A nanobody against the bacterial glycine cleavage system H protein

The surface this nanobody covers on the bacterial glycine cleavage system H protein is a patch of strands and connecting loops, bordered by helices and the C-terminal tail. It mixes acidic side chains with exposed aromatic and aliphatic ones. Nothing here was measured: both the structures and the outcomes are computed predictions.

Target sequence: MKYTDSHEWIILETAELARIGVTNYAQKELGDIVYVELPSVGKTVNAGQEVVVLESTKAAADVYSPVSGEIVEINPNLSSQPELINQSPEQNGWLLKVRLSNPSELDLLMDQTTYQAMLNGA

Starting nanobody: QVQLQESGGGLVQPGGSLRLSCAASGFTFSLFSMSWVRQAPGEGREWVSDINGIQGWTFYADSVKGRFTIARDNVKNTLYLLMDSLKSDDTAVYYCARRVFFRLRRGLDFLHWGQGTQVTVSS

Co-folded model of the target and the binder:
């Protein structure tokens, strides 16, 4: 699992398919999620592009794509159960899946040890 | 302890340019997102720009997009704001800030602040 300093996680399901969500740290900071704006399947995104909006009771935040690619799936449960992002941010609360167009972009991301070091320095 | 020290402010004519610098110490600079925030006289603080530490992604407020450029030098632990096409509305104290959480559209955000540097745009 790889991480961004904007608190997205990404994990490869295959060599060319990745699942993306927000970290446990991010959902704690945002509070109770009440609305999720997901992108359309088929949309092309670039690394660092805004792709999801999370709205909580206290904040609205952009989620950035960690990688470039094509969106191939969105989590069908989040329209009716946005609280899955709070309850299971790194598993059932996943946001979307991307078919990677540039796998080398993963090398720019943090591993768990580096991400945890960043959080401890905060 | 976190220390942020801004410099490079001054008086400039409309249409002019300035480069702000922020020297950072007391933390691992390259791991953290950094921000410029400004405060005009009698106004609240207004977010200007962000740059993340590792990926180098940049973000700008609509009011400055196309005119300002945020940059960082992770070797020198220095944040920059290159300001072009300055307008009187850009007159403010400019603060360098370290973000706890990368860019919110609204809501709570914990920042470590510098002392600020004055930018005055006047004919």
């Amino acid at each position: 699992m790889k991480y961004t300093d904007s608190h997205e996680w990404i994990i490869l399901e295959t060599a060319e398919l990745a699942r993306i969500g927000v970290t446990n740290y991010a959902q704690k900071e945002l509070g109770d999620i009440v609305y999720v704006e997901l992108p359309s399947v088929g949309k092309t995104v670039n690394a660092g592009q805004e792709v999801v909006v999370l709205e909580s009771t206290k904040a609205a935040a952009d989620v950035y794509s960690p990688v470039s690619g094509e969106i191939v799936e969105i989590n069908p449960n989040l329209s009716s159960q946005p609280e899955l992002i709070n309850q299971s941010p790194e598993q059932n609360g996943w946001l979307l899946k991307v078919r990677l167009s540039n796998p080398s972009e993963l090398d720019l991301l943090m591993d768990q040890t580096t991400y945890q070091a960043m959080l401890n320095g905060a | 302890q976190v220390q942020l020290q801004e410099s490079g402010g001054g008086l400039v004519q409309p249409g002019g340019s300035l480069r702000l610098s922020c020297a950072a110490s007391g933390f691992t600079f390259s791991l953290f997102s950094m921000s410029w925030v400004r405060q005009a006289p009698g106004e609240g603080r207004e977010w200007v720009s962000d740059i993340n530490g590792i990926q180098g992604w940049t973000f700008y407020a609509d009011s400055v997009k196309g005119r300002f450029t945020i940059a960082r030098d992770n070797v020198k632990n220095t944040l920059y704001l290159l300001m072009d096409s300055l307008k009187s509305d850009d007159t403010a104290v400019y603060y360098c800030a370290r973000r706890v959480f990368f860019r919110l559209r609204r809501g709570l955000d914990f920042l470590h602040w510098g002392q600020g540097t004055q930018v005055t745009v006047s004919s």

Numbering runs sequentially along each chain and follows no antibody scheme. At the start, the binder's CDR1 lies by the target's tail, CDR2 covers the region around target Asp5 and Tyr64, and CDR3 reaches from the helix carrying target Glu29 to the strand carrying Asp62. Each trial makes one or more swaps in the template, meaning the best binder design so far, and is judged against it.

The first trial assesses Asn52→Val in CDR2, and the binder is predicted to underperform the template. Asn52 lies against target Asp5 and hydrogen-bonds to it. A branched, nonpolar valine may sit poorly beside that carboxylate, but the variant cannot be placed reliably on the target, so its contacts are unknown.

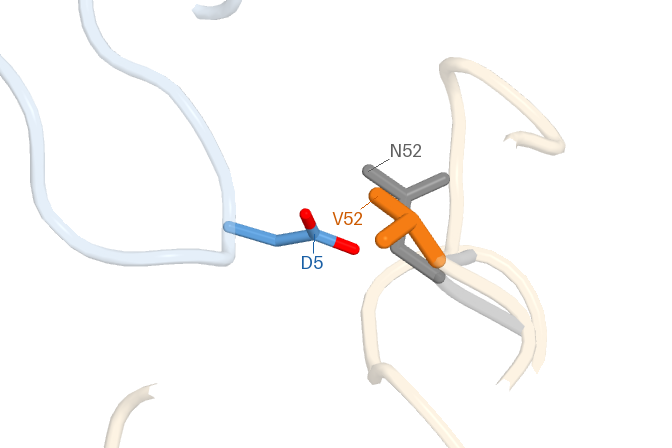
Asn52→Val beside target Asp5, with the old side chain in gray, the new one in orange and target residues in blue. Here and below, any dashes link polar atoms that lie close in one sampled model; the text counts only contacts that most of the models share.

Binding is next examined for Phe102→Ile in CDR3, and the predicted result is parity with the template. The phenylalanine rests on target Ser6 and Tyr64, whereas the isoleucine meets His7, Ala26 and Leu30. One patch of packing seems to be traded for another of similar worth, and the template keeps Phe102.

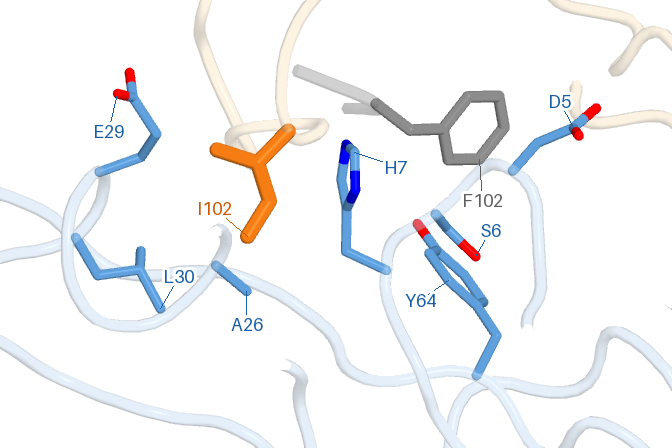
Phe102→Ile with target Ser6, His7, Ala26, Leu30 and Tyr64.

If Trp57→Gln is made in CDR2, binding is expected to be poorer. The indole spreads across target Thr4, Ala47, Gly48, Tyr64 and Pro66. No dependable binding mode emerges with glutamine, which is probably too narrow and polar to cover that surface.

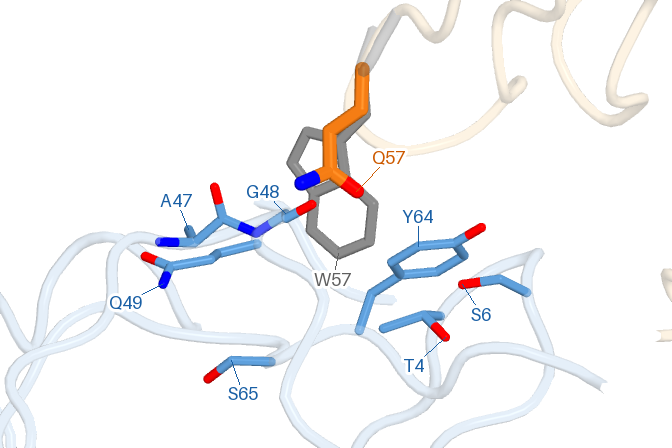
Trp57→Gln, laid onto the earlier design's pose, with target Thr4, Ala47, Gly48 and Tyr64.

Next comes the binder carrying Ile54→Arg in CDR2, which is predicted to outperform the template. Both residues make a backbone hydrogen bond to target Asp5 and lean on Met110. Elsewhere, binder Phe101 picks up target Tyr25, while binder Asn52 loses its bond to Asp5 and Phe102 leaves Tyr64. These contacts do not explain the gain, though a positive charge may suit so acidic a target. Arg54 is carried forward.

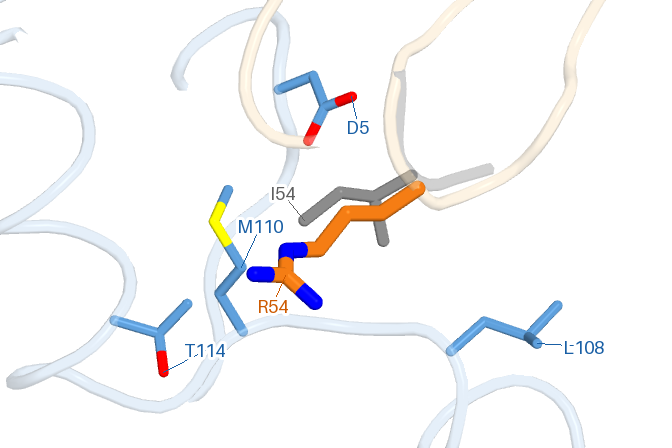
Ile54→Arg with target Asp5, Leu108, Met110 and Thr114.

What Ser33→Asp in CDR1 does to predicted binding is reduce it sharply. The serine only grazes target Asp5, and with aspartate the complex is too uncertain to read. The likely trouble is a new carboxylate brought up against one already on the target.

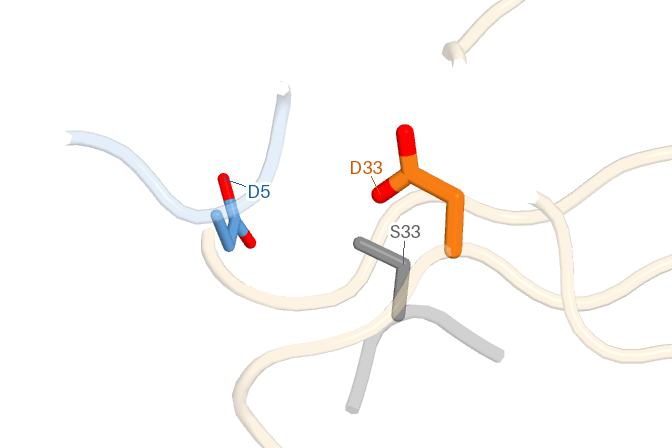
Ser33→Asp beside target Asp5.

With Phe59→Ile assessed in CDR2, the modelled binder falls behind the template. Phe59 lies against target Tyr64, while the isoleucine variant finds no convincing position. Both side chains are hydrophobic, so I suspect that the reach and flat face of the ring are what matter.

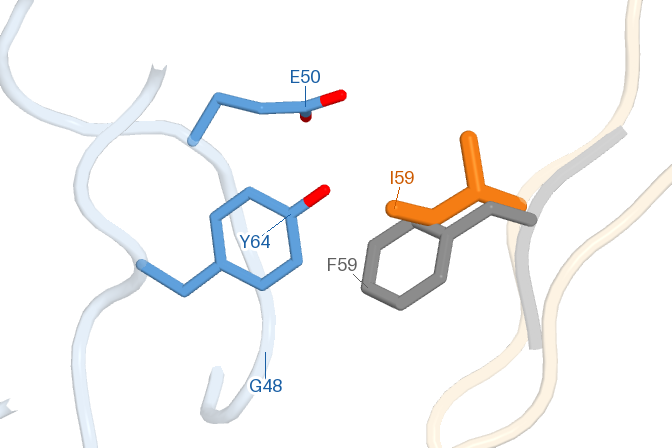
Phe59→Ile with target Gly48, Glu50 and Tyr64.

For Phe101→Gly in CDR3, the computed result is a gain in binding over the template. The ring lies against target His7, Tyr25 and Glu29, which glycine hardly reaches. In exchange, binder Val100 gains a backbone hydrogen bond to target His7, and binder Leu104 and Trp57 settle against target Ala59 and Tyr64, respectively. Less bulk and a freer backbone may let the loop seat better. Gly101 joins the template.

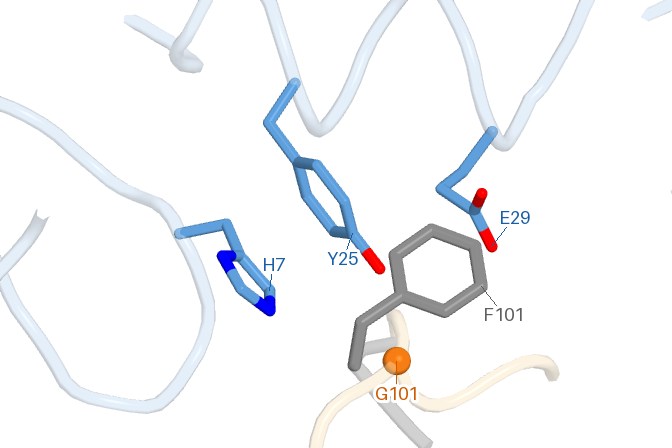
Phe101→Gly with target His7, Tyr25 and Glu29.

If Leu31→Phe is made in CDR1, binding is predicted to be weaker. The leucine brushes target Asp5, Thr114, Ala117, Met118 and Ala122. The phenylalanine sits more firmly on Ala117, and binder Arg105 gains target Ala61. However, binder Gln55 and Val100 lose their respective hydrogen bonds to target Asp5 and His7, and Trp57 comes off Tyr64. The larger ring seems to buy local contact by shifting the rest of the interface.

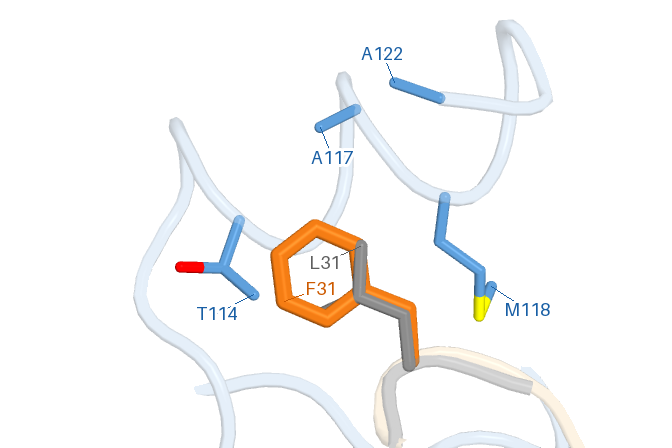
Leu31→Phe with target Thr114, Ala117, Met118 and Ala122.

The binder carrying Gln55→Lys in CDR2 is predicted to bind far less well than the template. The glutamine fits against target Thr4 and Leu109 and hydrogen-bonds to the backbone of Asp5 and Leu108. The lysine variant yields no trustworthy complex, perhaps because a longer, charged side chain cannot reproduce the amide's fit to that backbone.

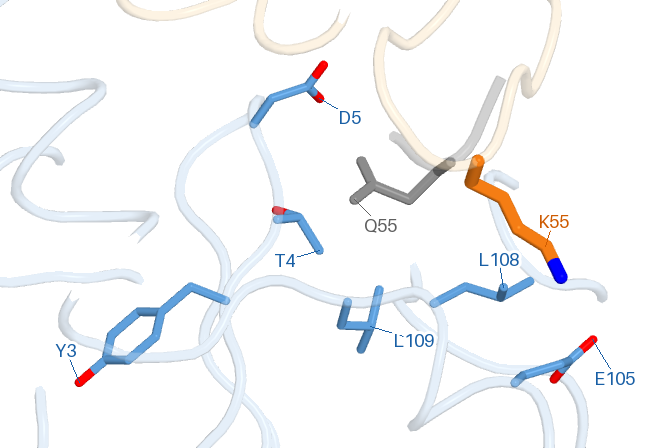
Gln55→Lys with target Thr4, Asp5, Leu108 and Leu109.

What Phe102→Met in CDR3 does to predicted binding is improve it greatly. In this template the phenylalanine sits among target His7, Ala26, Leu30 and Ala61. Methionine gives up Ala61 but adds both packing and a backbone hydrogen bond to target Glu29, while binder Gln55 loses its bond to the Asp5 backbone. Since isoleucine only matched phenylalanine in an earlier template, the advantage may lie in a flexible, unbranched chain that fits closely against the helix. Met102 is kept.

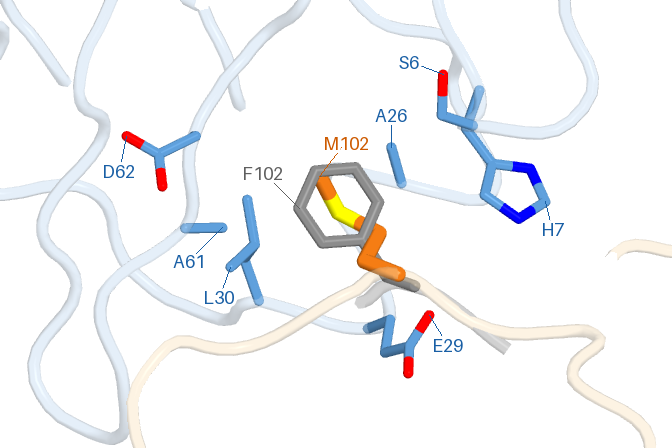
Phe102→Met with target His7, Ala26, Glu29, Leu30 and Ala61.

When Arg103→Trp is assessed in CDR3, the modelled binder underperforms the template by a wide margin. The arginine hydrogen-bonds to target Tyr64, whereas the tryptophan simply rests against Ser6 and Tyr64. Next door, binder Met102 loses its backbone bond to target Glu29, suggesting that the bulky indole disturbs the loop as well as removing a positive charge.

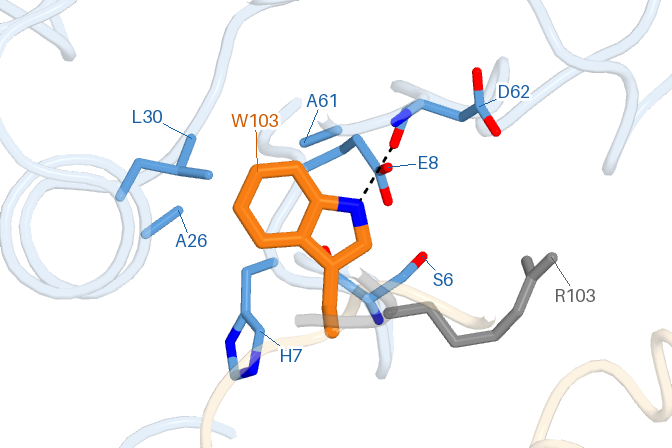
Arg103→Trp with target Ser6, His7, Glu8, Ala61 and Asp62.

Binding is then examined for Val100→Pro in CDR3, and the prediction is a large loss. The valine's backbone hydrogen bond to target His7 gives way to one with Tyr25. Binder Arg103 gains packing against target Tyr64, but binder Met102 and Leu104 lose theirs against Glu29 and Ala59. Proline restricts the backbone and lacks an amide hydrogen, so it probably reshapes the loop.

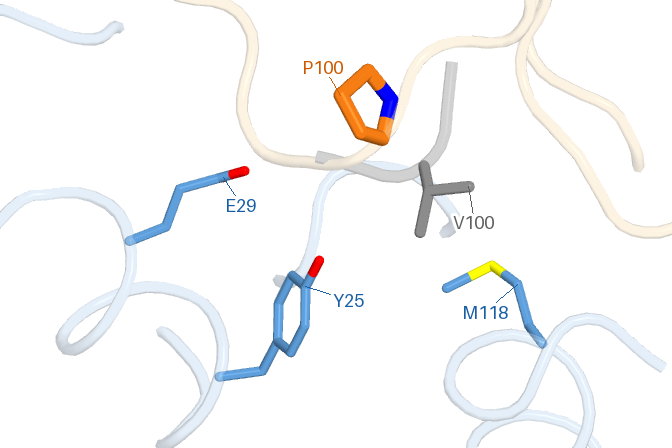
Val100→Pro with target Tyr25, Glu29 and Met118.

If Phe27→Arg in CDR1 and Gly101→Asp in CDR3 are made together, binding is expected to be much poorer. Phe27 skims target Gly121 and Ala122, while the arginine finds no lasting partner. Asp101 puts a negative charge near target Glu29, where glycine had little contact. Binder Thr28 loses its bonds to target Ala122, and Met102 its bond to Glu29, although binder Arg54 and Gln55 regain contacts with target Met110 and Asp5. Repulsion is a plausible cause, but the swaps cannot be judged separately.

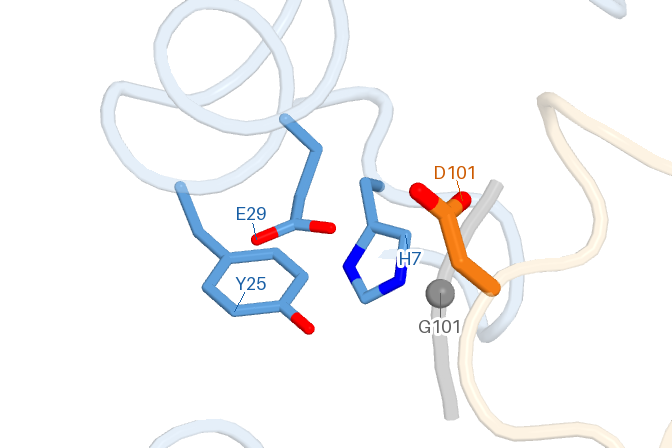
Gly101→Asp with target His7, Tyr25 and Glu29.

Next is the binder carrying Phe32→Leu in CDR1, which trails the template in predicted binding. The ring covers target Met118, Gly121 and Ala122, while leucine only just reaches Met118. Binder Gln55 gains packing with target Thr4 and a bond to the Asp5 backbone, apparently too little to offset the looser hold on the tail.

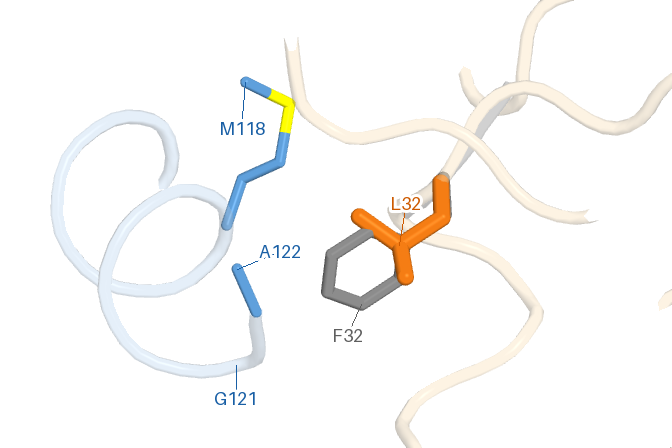
Phe32→Leu with target Met118, Gly121 and Ala122.

What Asn52→Ser in CDR2 and Val100→Asp in CDR3 together do to predicted binding is improve it. The serine touches target Asp5 more lightly than the asparagine does, and Asp100 retains the backbone bond to target His7. Binder Ser33 gains a backbone hydrogen bond to Asp5, and binder Trp57 and Met102 add target Ser65 and Ala61. Against that, binder Phe32 and Met102 lose packing with target Ala122 and Glu29, and Gln55 its bond to the Leu108 backbone. A smaller residue 52 may let Asp5 approach Ser33, but neither swap is tested alone. Both enter the template.

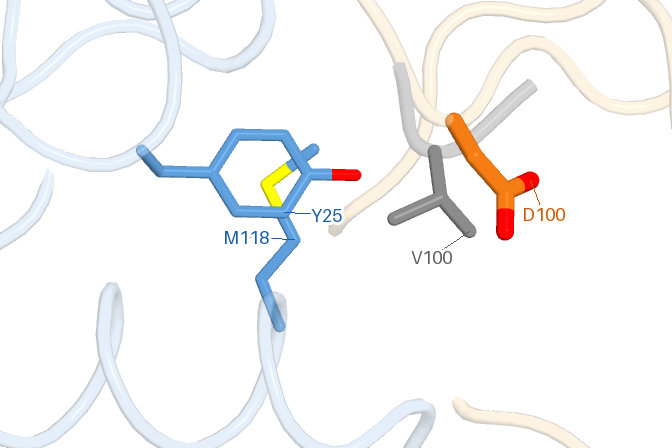
Val100→Asp with target Tyr25 and Met118.

Assessed with both Arg54→Asn and Trp57→Pro in CDR2, the binder is predicted to fall far below the template. The arginine's contact with target Met110 becomes a faint touch on Asp5 and Leu108, and of the tryptophan's broad footprint proline keeps only Gly48. Binder Ser52 gains a hydrogen bond to Asp5 as Ser33 loses its backbone bond there. Binder Gln55 also leaves target Leu109, and Arg105 loses its salt bridge to target Glu50. The shrunken CDR2 surface probably matters, though either swap could be responsible.

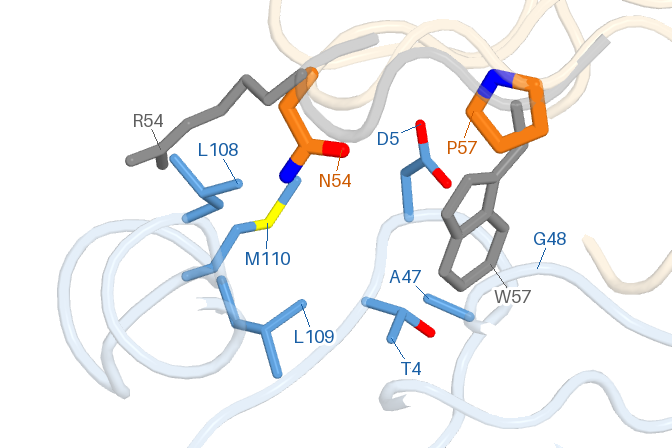
Arg54→Asn and Trp57→Pro with target Thr4, Asp5, Gly48, Leu108 and Met110.

For Gly53→Glu in CDR2, the computed result is a large loss of binding. The backbone hydrogen bond to target Asp5 survives, but over in CDR3, Arg103 loses its backbone pairing with target Asp62 and Arg105 its salt bridge to target Glu50. Added bulk and negative charge beside Asp5 may tilt the whole binder.

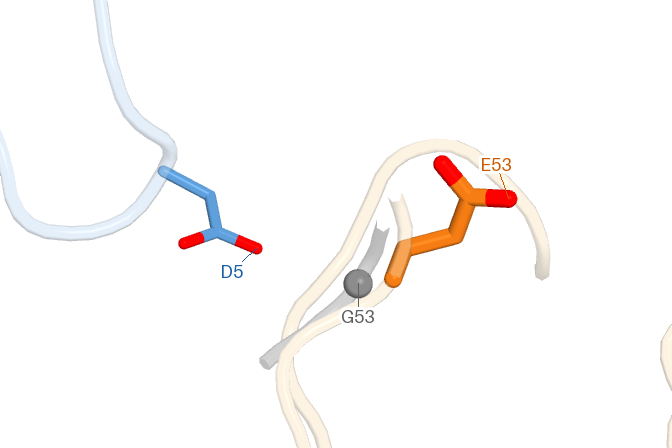
Gly53→Glu beside target Asp5.

If Arg54→Ile is made, restoring the starting residue in CDR2, binding is expected to be much poorer. The arginine lies on target Met110, whereas isoleucine now only grazes Asp5 and Leu108. Binder Gln55 recovers its bond to the Leu108 backbone, but Trp57 loses target Ser65. Arginine is thus preferred in both backgrounds, plausibly for its length and charge, and it stays.

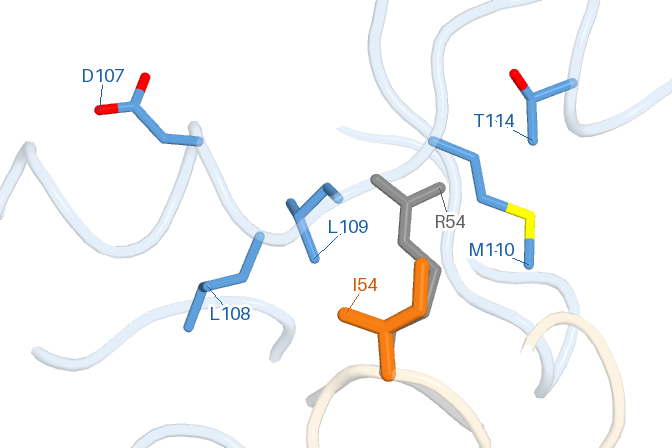
Arg54→Ile with target Asp107, Leu108, Leu109, Met110 and Thr114.

The best design overall carries Asn52→Ser, Ile54→Arg, Val100→Asp, Phe101→Gly and Phe102→Met. It is predicted to bind far better than the start, and its interface is modelled with confidence.

Final nanobody: QVQLQESGGGLVQPGGSLRLSCAASGFTFSLFSMSWVRQAPGEGREWVSDISGRQGWTFYADSVKGRFTIARDNVKNTLYLLMDSLKSDDTAVYYCARRDGMRLRRGLDFLHWGQGTQVTVSS

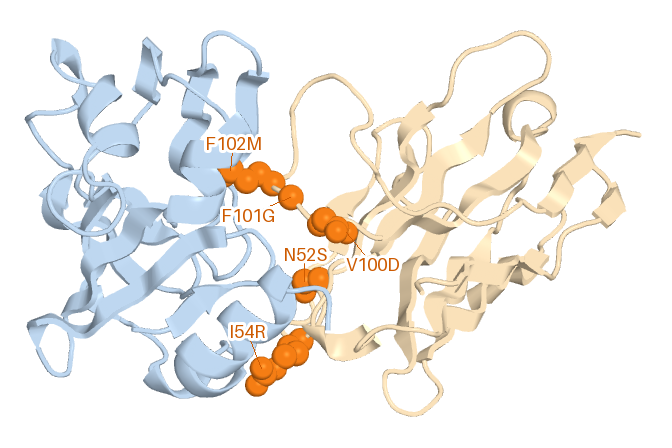
The whole final complex, with the target in pale blue, the binder in pale orange and the side chains that differ from the start as orange spheres.

Around target Asp5, the predictions favor small, uncharged binder residues: Ser33 and Gly53, which hydrogen-bond to it, and Ser52, whose support comes only from a paired swap. Nearby they favor a long, basic Arg54 on target Met110 and a glutamine at 55 against target Leu109. Aromatic rings suit the broader surfaces, with binder Trp57 across the target loops bearing Gly48 and Pro66, Phe59 on target Tyr64, and Phe32 on target Met118 and the tail.

In CDR3 they favor glycine at 101 and a flexible, hydrophobic Met102 against target His7, Ala26 and Leu30. Position 100 bonds to His7 through its backbone, as either valine or aspartate. Binder Arg103, Leu104 and Arg105 follow the target strand from Ala59 to Tyr64, with Arg105 forming salt bridges to Glu50 and Asp62, though of these only Arg103 was varied. Binder Asp109 remains close to the like charge of target Glu29, at an untested cost. The predictions argue against acidic side chains at 33 and 53, and possibly 101, against proline at 100 and aromatic bulk at 31 or 103, and against giving up the rings at 32, 57 and 59.